# Minibinder edits against an Asp23/Gls24 family protein

A loop tyrosine, followed in sequence by a glycine, is the landmark of this site on the target, an Asp23/Gls24 family envelope stress response protein from the Terrabacteria group. The site also takes in a helix and a strand.

Target sequence: MVGERRLGSIEISPVAIASIASQAVLGCYGVVGMASRTIRAGLAEKVHPTDTPRKGVDVALVEDRIIIDLYVIMEYGVRVSEVAHNIMQSVKFNVEKALGVAVAEVNVYVQGLRISDPG

Starting minibinder, 67 residues: PEPKEIPEAQLIDLFYLQAFQSPGREFKLLWDKQNEALVSKKEFEKLKKNFIKETGLPVKIELVKEQ

Co-folded model of the target and the binder:
């Protein structure tokens, strides 16, 4: 049993969350890369997330809940909703397993569609 | 005439994702010259407007360039 939350002294590492999330996202089929921090929306403008070392990953701790915003570039021609769903499930699963915490939300923002170079 | 090589279905799918994920929030989408060659900014806005009209779902997407 992880008792850190019940003791009120748990320090959840947004850096660790972002690292695990980034690895999970980049392993998903249909993802070409992460968007630069200069192209941001949603969570970054409304909530002041902790600075993280991972491109395209914002982590917020809201009322003891973990919210992860992901800014991705997807491949042209993929089913955006299916890829986004796979990302959400993979990130939630990997973060929860690695850190023993509950992830309340994973949001996927598609910041670009990359066209394969046909020559 | 049916559009060919235009990713309308992919863009509609994107609109649904953003509408349900962050209702009423703006997000920025990189739309450079390669994207415009397939779907112009004007065509993108028309698709978005029609999506909102047909579904009633608010979608706020700002097309931006790398700079």
């Amino acid at each position: 049993m992880v008792g850190e939350r019940r003791l009120g002294s748990i320090e959840i590492s947004p850096v660790a969350i972002a690292s695990i999330a980034s690895q999970a996202v980049l392993g998903c089929y249909g993802v070409v890369g992460m968007a630069s921090r200069t192209i941001r929306a949603g969570l970054a403008e409304k909530v002041h997330p902790t600075d993280t070392p991972r491109k395209g990953v914002d982590v917020a701790l809201v009322e003891d809940r973990i919210i992860i915003d992901l800014y991705v570039i997807m491949e042209y021609g993929v089913r955006v909703s299916e890829v986004a769903h796979n990302i959400m499930q993979s990130v939630k699963f990997n973060v929860e397993k690695a850190l023993g915490v509950a992830v309340a939300e994973v949001n996927v923002y598609v910041q670009g569609l990359r066209i394969s170079d046909p020559g | 005439p049916e559009p060919k090589e235009i990713p309308e279905a992919q863009l509609i799918d994107l609109f649904y994702l953003q509408a349900f994920q962050s209702p009423g929030r703006e997000f920025k989408l990189l739309w450079d010259k390669q994207n415009e060659a397939l779907v112009s900014k004007k065509e993108f806005e028309k698709l978005k407007k029609n999506f909102i009209k047909e579904t009633g779902l608010p979608v706020k997407i700002e097309l931006v360039k790398e700079q």

All structures and outcomes here come from comparing computed models, not from measurement. Each candidate is made from the incumbent, the best design so far, and all edits are in the binder.

Candidate 1. With K28R and L30E, the modelled complex seems about as tightly bound, and the starting design remains the incumbent. On the binder's first strand, Arg28 rests against target Ile39, which the lysine only grazes. Glu30 keeps the leucine's backbone hydrogen bond with target Gln111, a bond that needs no particular side chain.

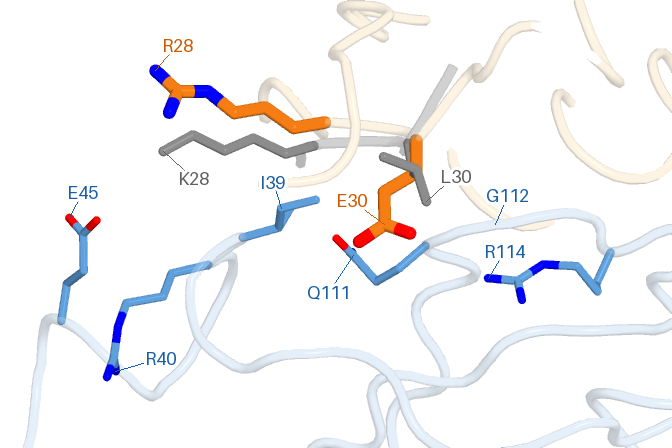
L30E and K28R near target Ile39 and Gln111, with old side chains gray, new ones orange and target residues blue. Only one of the repeated predictions is pictured each time, with dashes for its possible hydrogen bonds; a bond that most other predictions lack is treated as absent in the text.

Candidate 2. Introduced into the binder, E26L and K28V give a predicted affinity that is severely compromised. Binder Glu26, in a loop, and Lys28 make only glancing contacts beforehand, so their contacts do not explain the drop. The variant cannot be placed reliably on the target, and both edits are dropped.

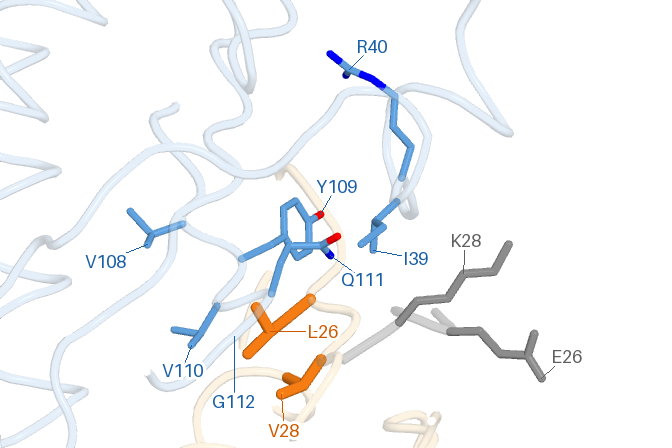
E26L and K28V, overlaid on the earlier pose, near target Ile39, Tyr109 and Gln111.

Candidate 3. L17Y is predicted to be favorable for binding, and this candidate becomes the incumbent. On the binder's first helix, Leu17 contacts only target Ala84. Tyr17 also reaches target Val80, Ser81 and Met88 and hydrogen-bonds to the backbone of Val108. The ring probably helps by covering more of the target helix while its hydroxyl reaches the strand. Elsewhere, binder Gln21 loses its bond to target Val108, and binder Arg25 gains a salt bridge with target Glu105.

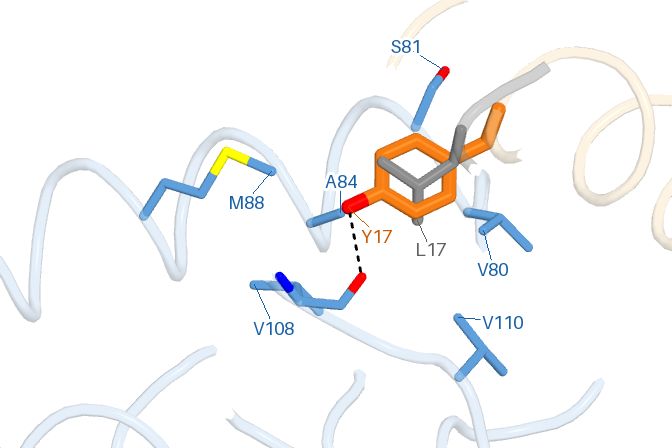
L17Y beside target Val80, Ala84, Met88 and Val108.

Candidate 4. In comparison to the incumbent, the binder carrying K4V, L11R and L38V shows a large loss of predicted affinity and is set aside. It has no dependable pose. Valine may be too short to match binder Leu38 against target Tyr76 and Ile115, and Arg11 may put a charge near target Leu113, but the effects cannot be separated.

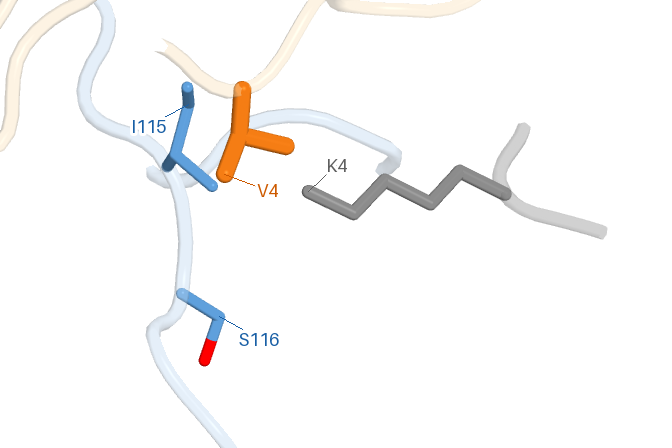
K4V, overlaid on the earlier pose, near target Ile115 and Ser116.

Candidate 5. For the L11V, F27V and N35Q variant, we'd expect binding to be much weaker than the incumbent's, so none is kept. Binder Phe27 lies against target Tyr109 and Val110, whereas valine only brushes Val110. Binder Gln35 keeps the hydrogen bond to the backbone of target Leu113 but loses the one to Tyr76, and binder Val11 makes no lasting contact. Lost aromatic packing is one plausible cause.

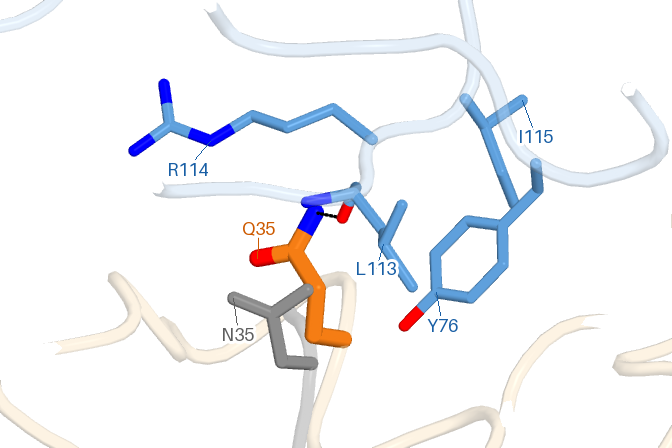
N35Q beside target Tyr76, Leu113 and Arg114.

Candidate 6. With Y17L and K28Q, the modelled complex seems more loosely bound, and the incumbent stays. The pose shifts, binder Leu17 again reaches only target Ala84, and binder Gln28 loses the lysine's packing against target Ile39. Despite the second edit, this agrees with the preference for tyrosine in candidate 3.

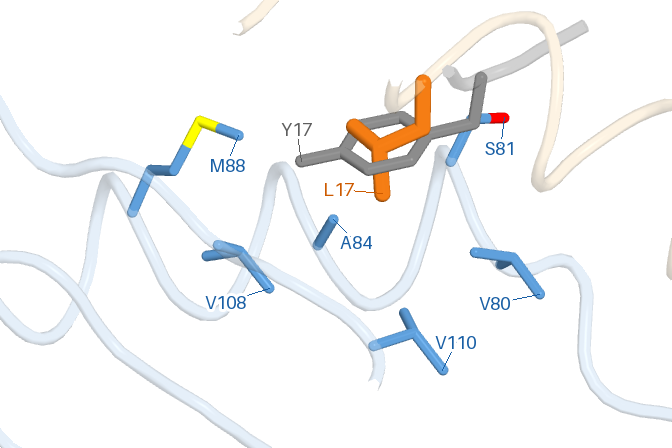
Y17L beside target Val80, Ala84, Met88 and Val108.

Candidate 7. Introduced together, P3K and Q34D give a predicted affinity that is roughly conserved, and neither is carried forward. Binder position 3 has no lasting contact with either side chain. On the binder's second helix, Asp34 gives up the glutamine's packing and hydrogen bond with target Ile115, which suggests that these contribute little.

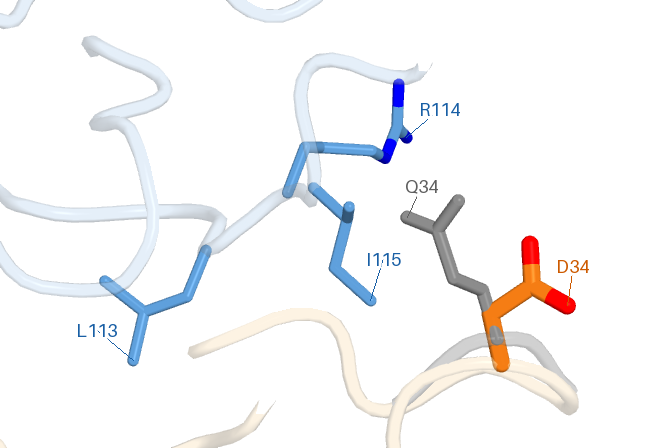
Q34D near target Arg114 and Ile115.

Candidate 8. E26M, N35W and L38N are computed to be unfavorable together and are dropped. Binder Trp35 touches target Leu113 but lacks the asparagine's hydrogen bonds, and binder Asn38 no longer reaches target Ile115. Binder position 26 stays peripheral, so the loss probably arises on the second helix.

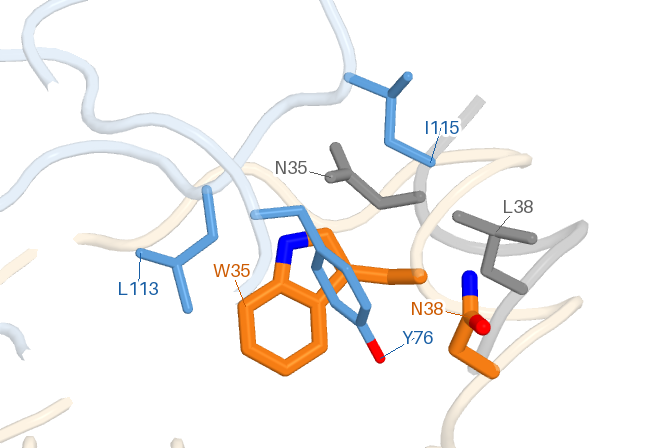
N35W and L38N beside target Tyr76, Leu113 and Ile115.

Candidate 9. Compared with the incumbent, the binder carrying L30F and W31F shows a steep loss of predicted affinity and is discarded. Its placement is uncertain. In the incumbent, Leu30 pairs backbone to backbone with target Gln111, while Trp31 only skims target Leu113. The edits might disturb the binder's fold around that pairing, but the contacts cannot show this.

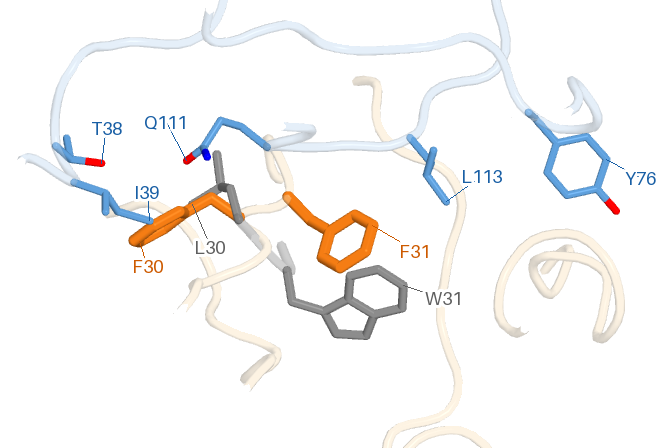
L30F and W31F, overlaid on the earlier pose, near target Ile39, Gln111 and Leu113.

Candidate 10. For the P7L and L29I variant, we'd expect binding to be much stronger than the incumbent's, and it takes over. On the binder's first helix, Leu7 packs against target Tyr76, where the incumbent's proline has no lasting contact, and the backbone of binder Pro3 gains a hydrogen bond to that tyrosine. Binder Ile29 keeps target Gln111 and Gly112 but loses Val110. Leucine suits both a helix and an aromatic neighbor, making P7L the likelier contributor, though it is not tested alone.

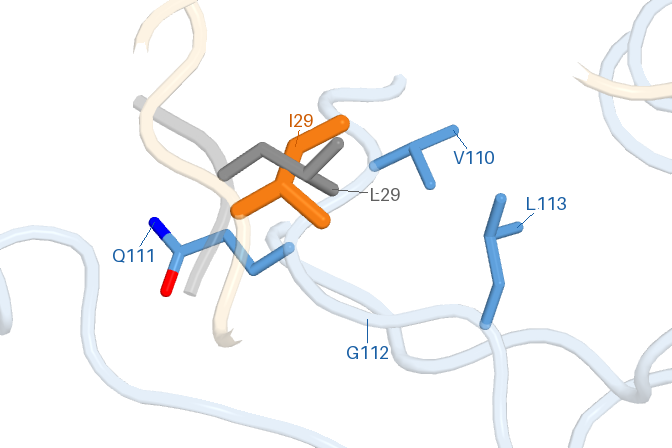
L29I beside target Val110, Gln111 and Gly112.

Candidate 11. With A9E, the modelled complex seems about as tightly bound, and the edit is not kept. Neither side chain at this first-helix position engages the target, which probably explains why a charge is tolerated.

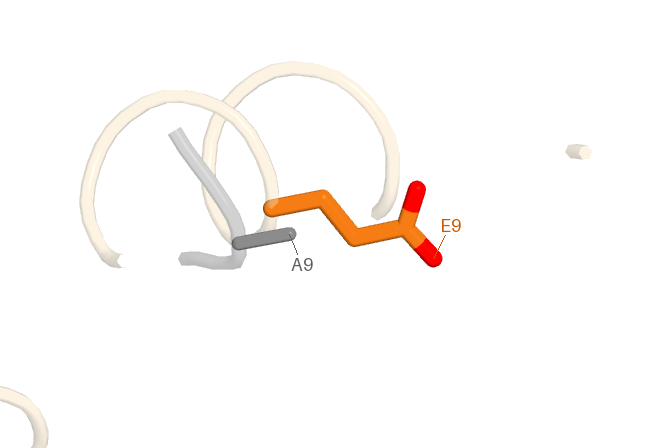
A9E, with no target residue close enough to draw.

Candidate 12. Introduced into the binder, P3T, E26Y and N35E give a predicted affinity that is compromised, leaving the incumbent in place. Binder Thr3 retains the backbone bond to target Tyr76, and binder Tyr26 remains marginal. Binder Glu35 loses the bond to the backbone of target Leu113, perhaps because a carboxylate cannot donate a hydrogen bond as an amide can.

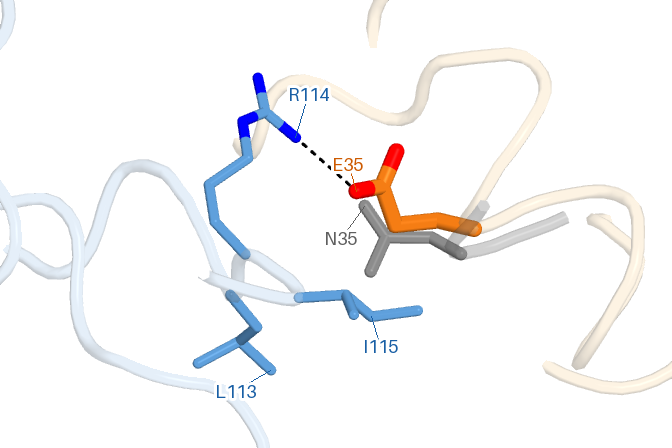
N35E near target Leu113, Arg114 and Ile115.

Candidate 13. L7T, D13E and Y17K are predicted to be strongly unfavorable and are dropped. No reliable pose emerges. All three replace engaged binder residues: Leu7 on target Tyr76, Tyr17 across the target helix, and Asp13, hydrogen-bonded to the backbone of target Val80 and Ser81. Aspartate suits the exposed NH groups where a helix begins, and glutamate may be too long, but its share of the loss is unknown.

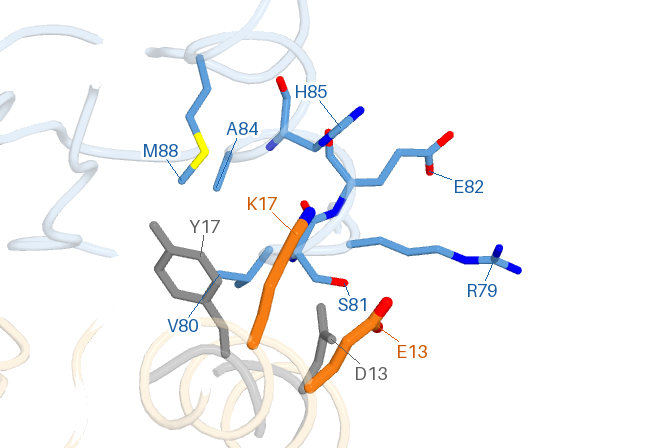
Y17K and D13E, overlaid on the earlier pose, near target Val80, Ser81, Ala84 and Met88.

Candidate 14. Against the incumbent, the binder carrying P3I and Q10I shows a large loss of predicted affinity and is set aside. Binder Gln10 hydrogen-bonds to the backbone of target Glu75, Gly77 and Val78, around the landmark Tyr76. An isoleucine side chain cannot make those bonds, a likely cause, although the variant has no trustworthy pose to inspect.

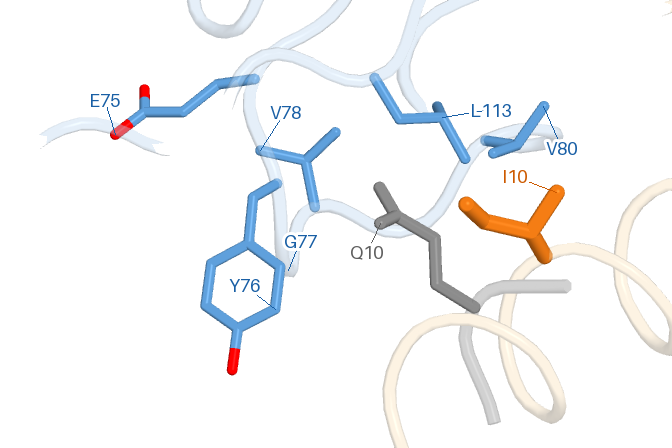
Q10I, overlaid on the earlier pose, near target Glu75, Tyr76, Gly77 and Val78.

Candidate 15. For the Q10H and K28T variant, we'd expect much weaker binding than the incumbent's, and neither edit is kept. Binder His10 retains only the bond to target Gly77, and binder Pro3 and Leu7 lose their hold on target Tyr76. Thr28 removes a positive charge near target Arg40, but any relief appears outweighed by histidine's poorer fit to the loop.

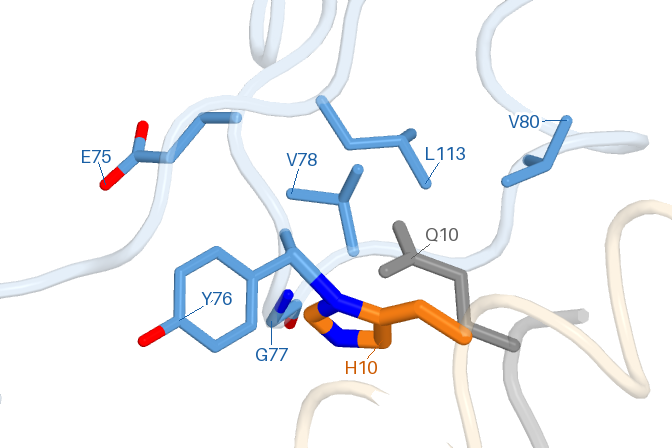
Q10H beside target Glu75, Tyr76, Gly77 and Val78.

Candidate 16. With S22F, R25K and I29L, the modelled complex seems more tightly bound, giving a new incumbent. In a binder loop, Phe22 lies across target Asn107, Val108 and Tyr109, where serine makes no lasting contact. Binder Lys25 gives up the arginine's contacts with target Asp69 and Tyr109, and the restored Leu29 touches the same residues as isoleucine. The new aromatic packing plausibly outweighs the losses, though no candidate isolates it.

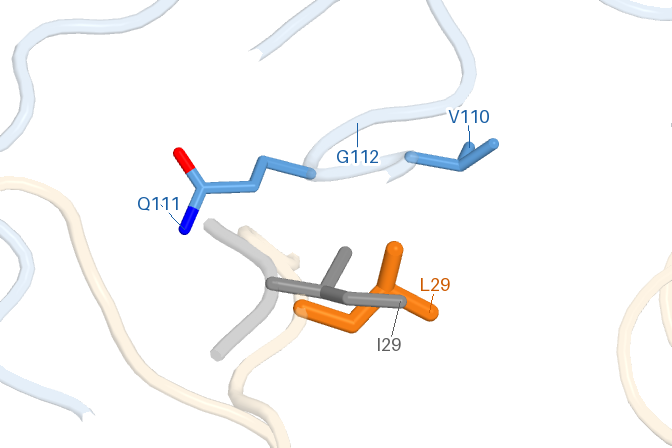
I29L beside target Val110, Gln111 and Gly112.

Candidate 17. Introduced into the binder, L14Y and D32Q give a predicted affinity that is essentially conserved, so the incumbent stands. Binder Tyr14 keeps the leucine's packing against target Val80 and Val110 and adds a hydrogen bond to the latter's backbone. Binder Gln32 bonds to target Arg114. These new bonds may only repay the cost of displacing water.

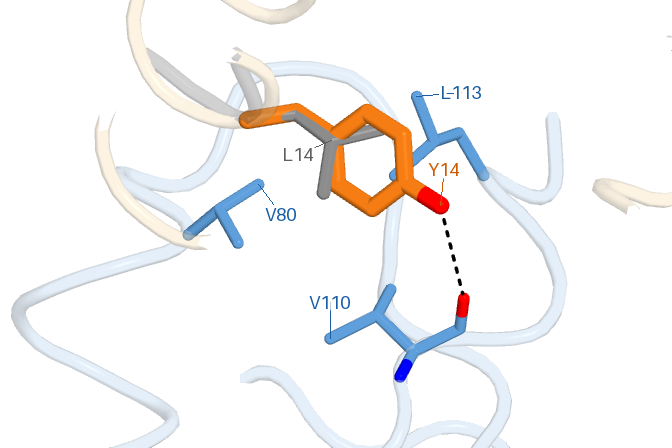
L14Y beside target Val80, Val110 and Leu113.

The best design overall is candidate 16, predicted to bind far better than the start. It carries P7L, L17Y, S22F and R25K.

Final sequence: PEPKEILEAQLIDLFYYQAFQFPGKEFKLLWDKQNEALVSKKEFEKLKKNFIKETGLPVKIELVKEQ

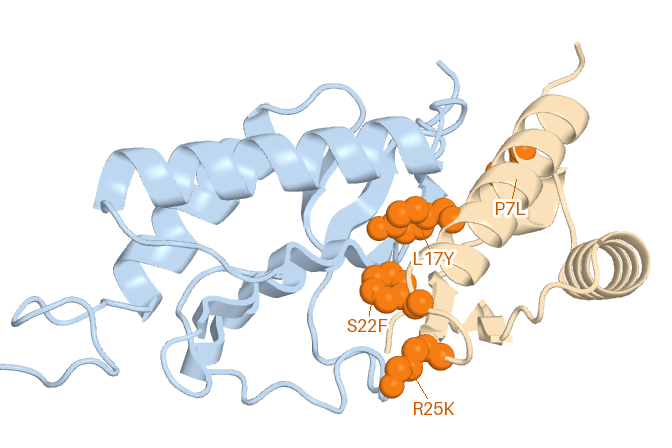
The final complex, with the target pale blue, the binder pale orange and side chains that differ from the start as orange spheres.

The predictions favor a binder whose first helix combines hydrogen bonds to the target backbone with hydrophobic packing. Binder Gln10 supplies an amide for the target's Tyr76 loop, binder Asp13 a short carboxylate for the start of the target helix, and binder Leu7 a nonpolar partner for the tyrosine ring. Binder Tyr17, the only gain isolated by a single edit, bridges the target's helix and strand. Along that strand and the loop beyond, the models favor aromatic rings at binder positions 22 and 27, backbone pairing at 30, asparagine at 35 and leucine at 38. Binder positions 9, 14, 32 and 34 tolerate the edits tried. On evidence mostly from combined edits, the changes to avoid are replacing binder Gln10 or Tyr17, shrinking Phe27 or Leu38, removing the amide at 35, and putting phenylalanine at both 30 and 31.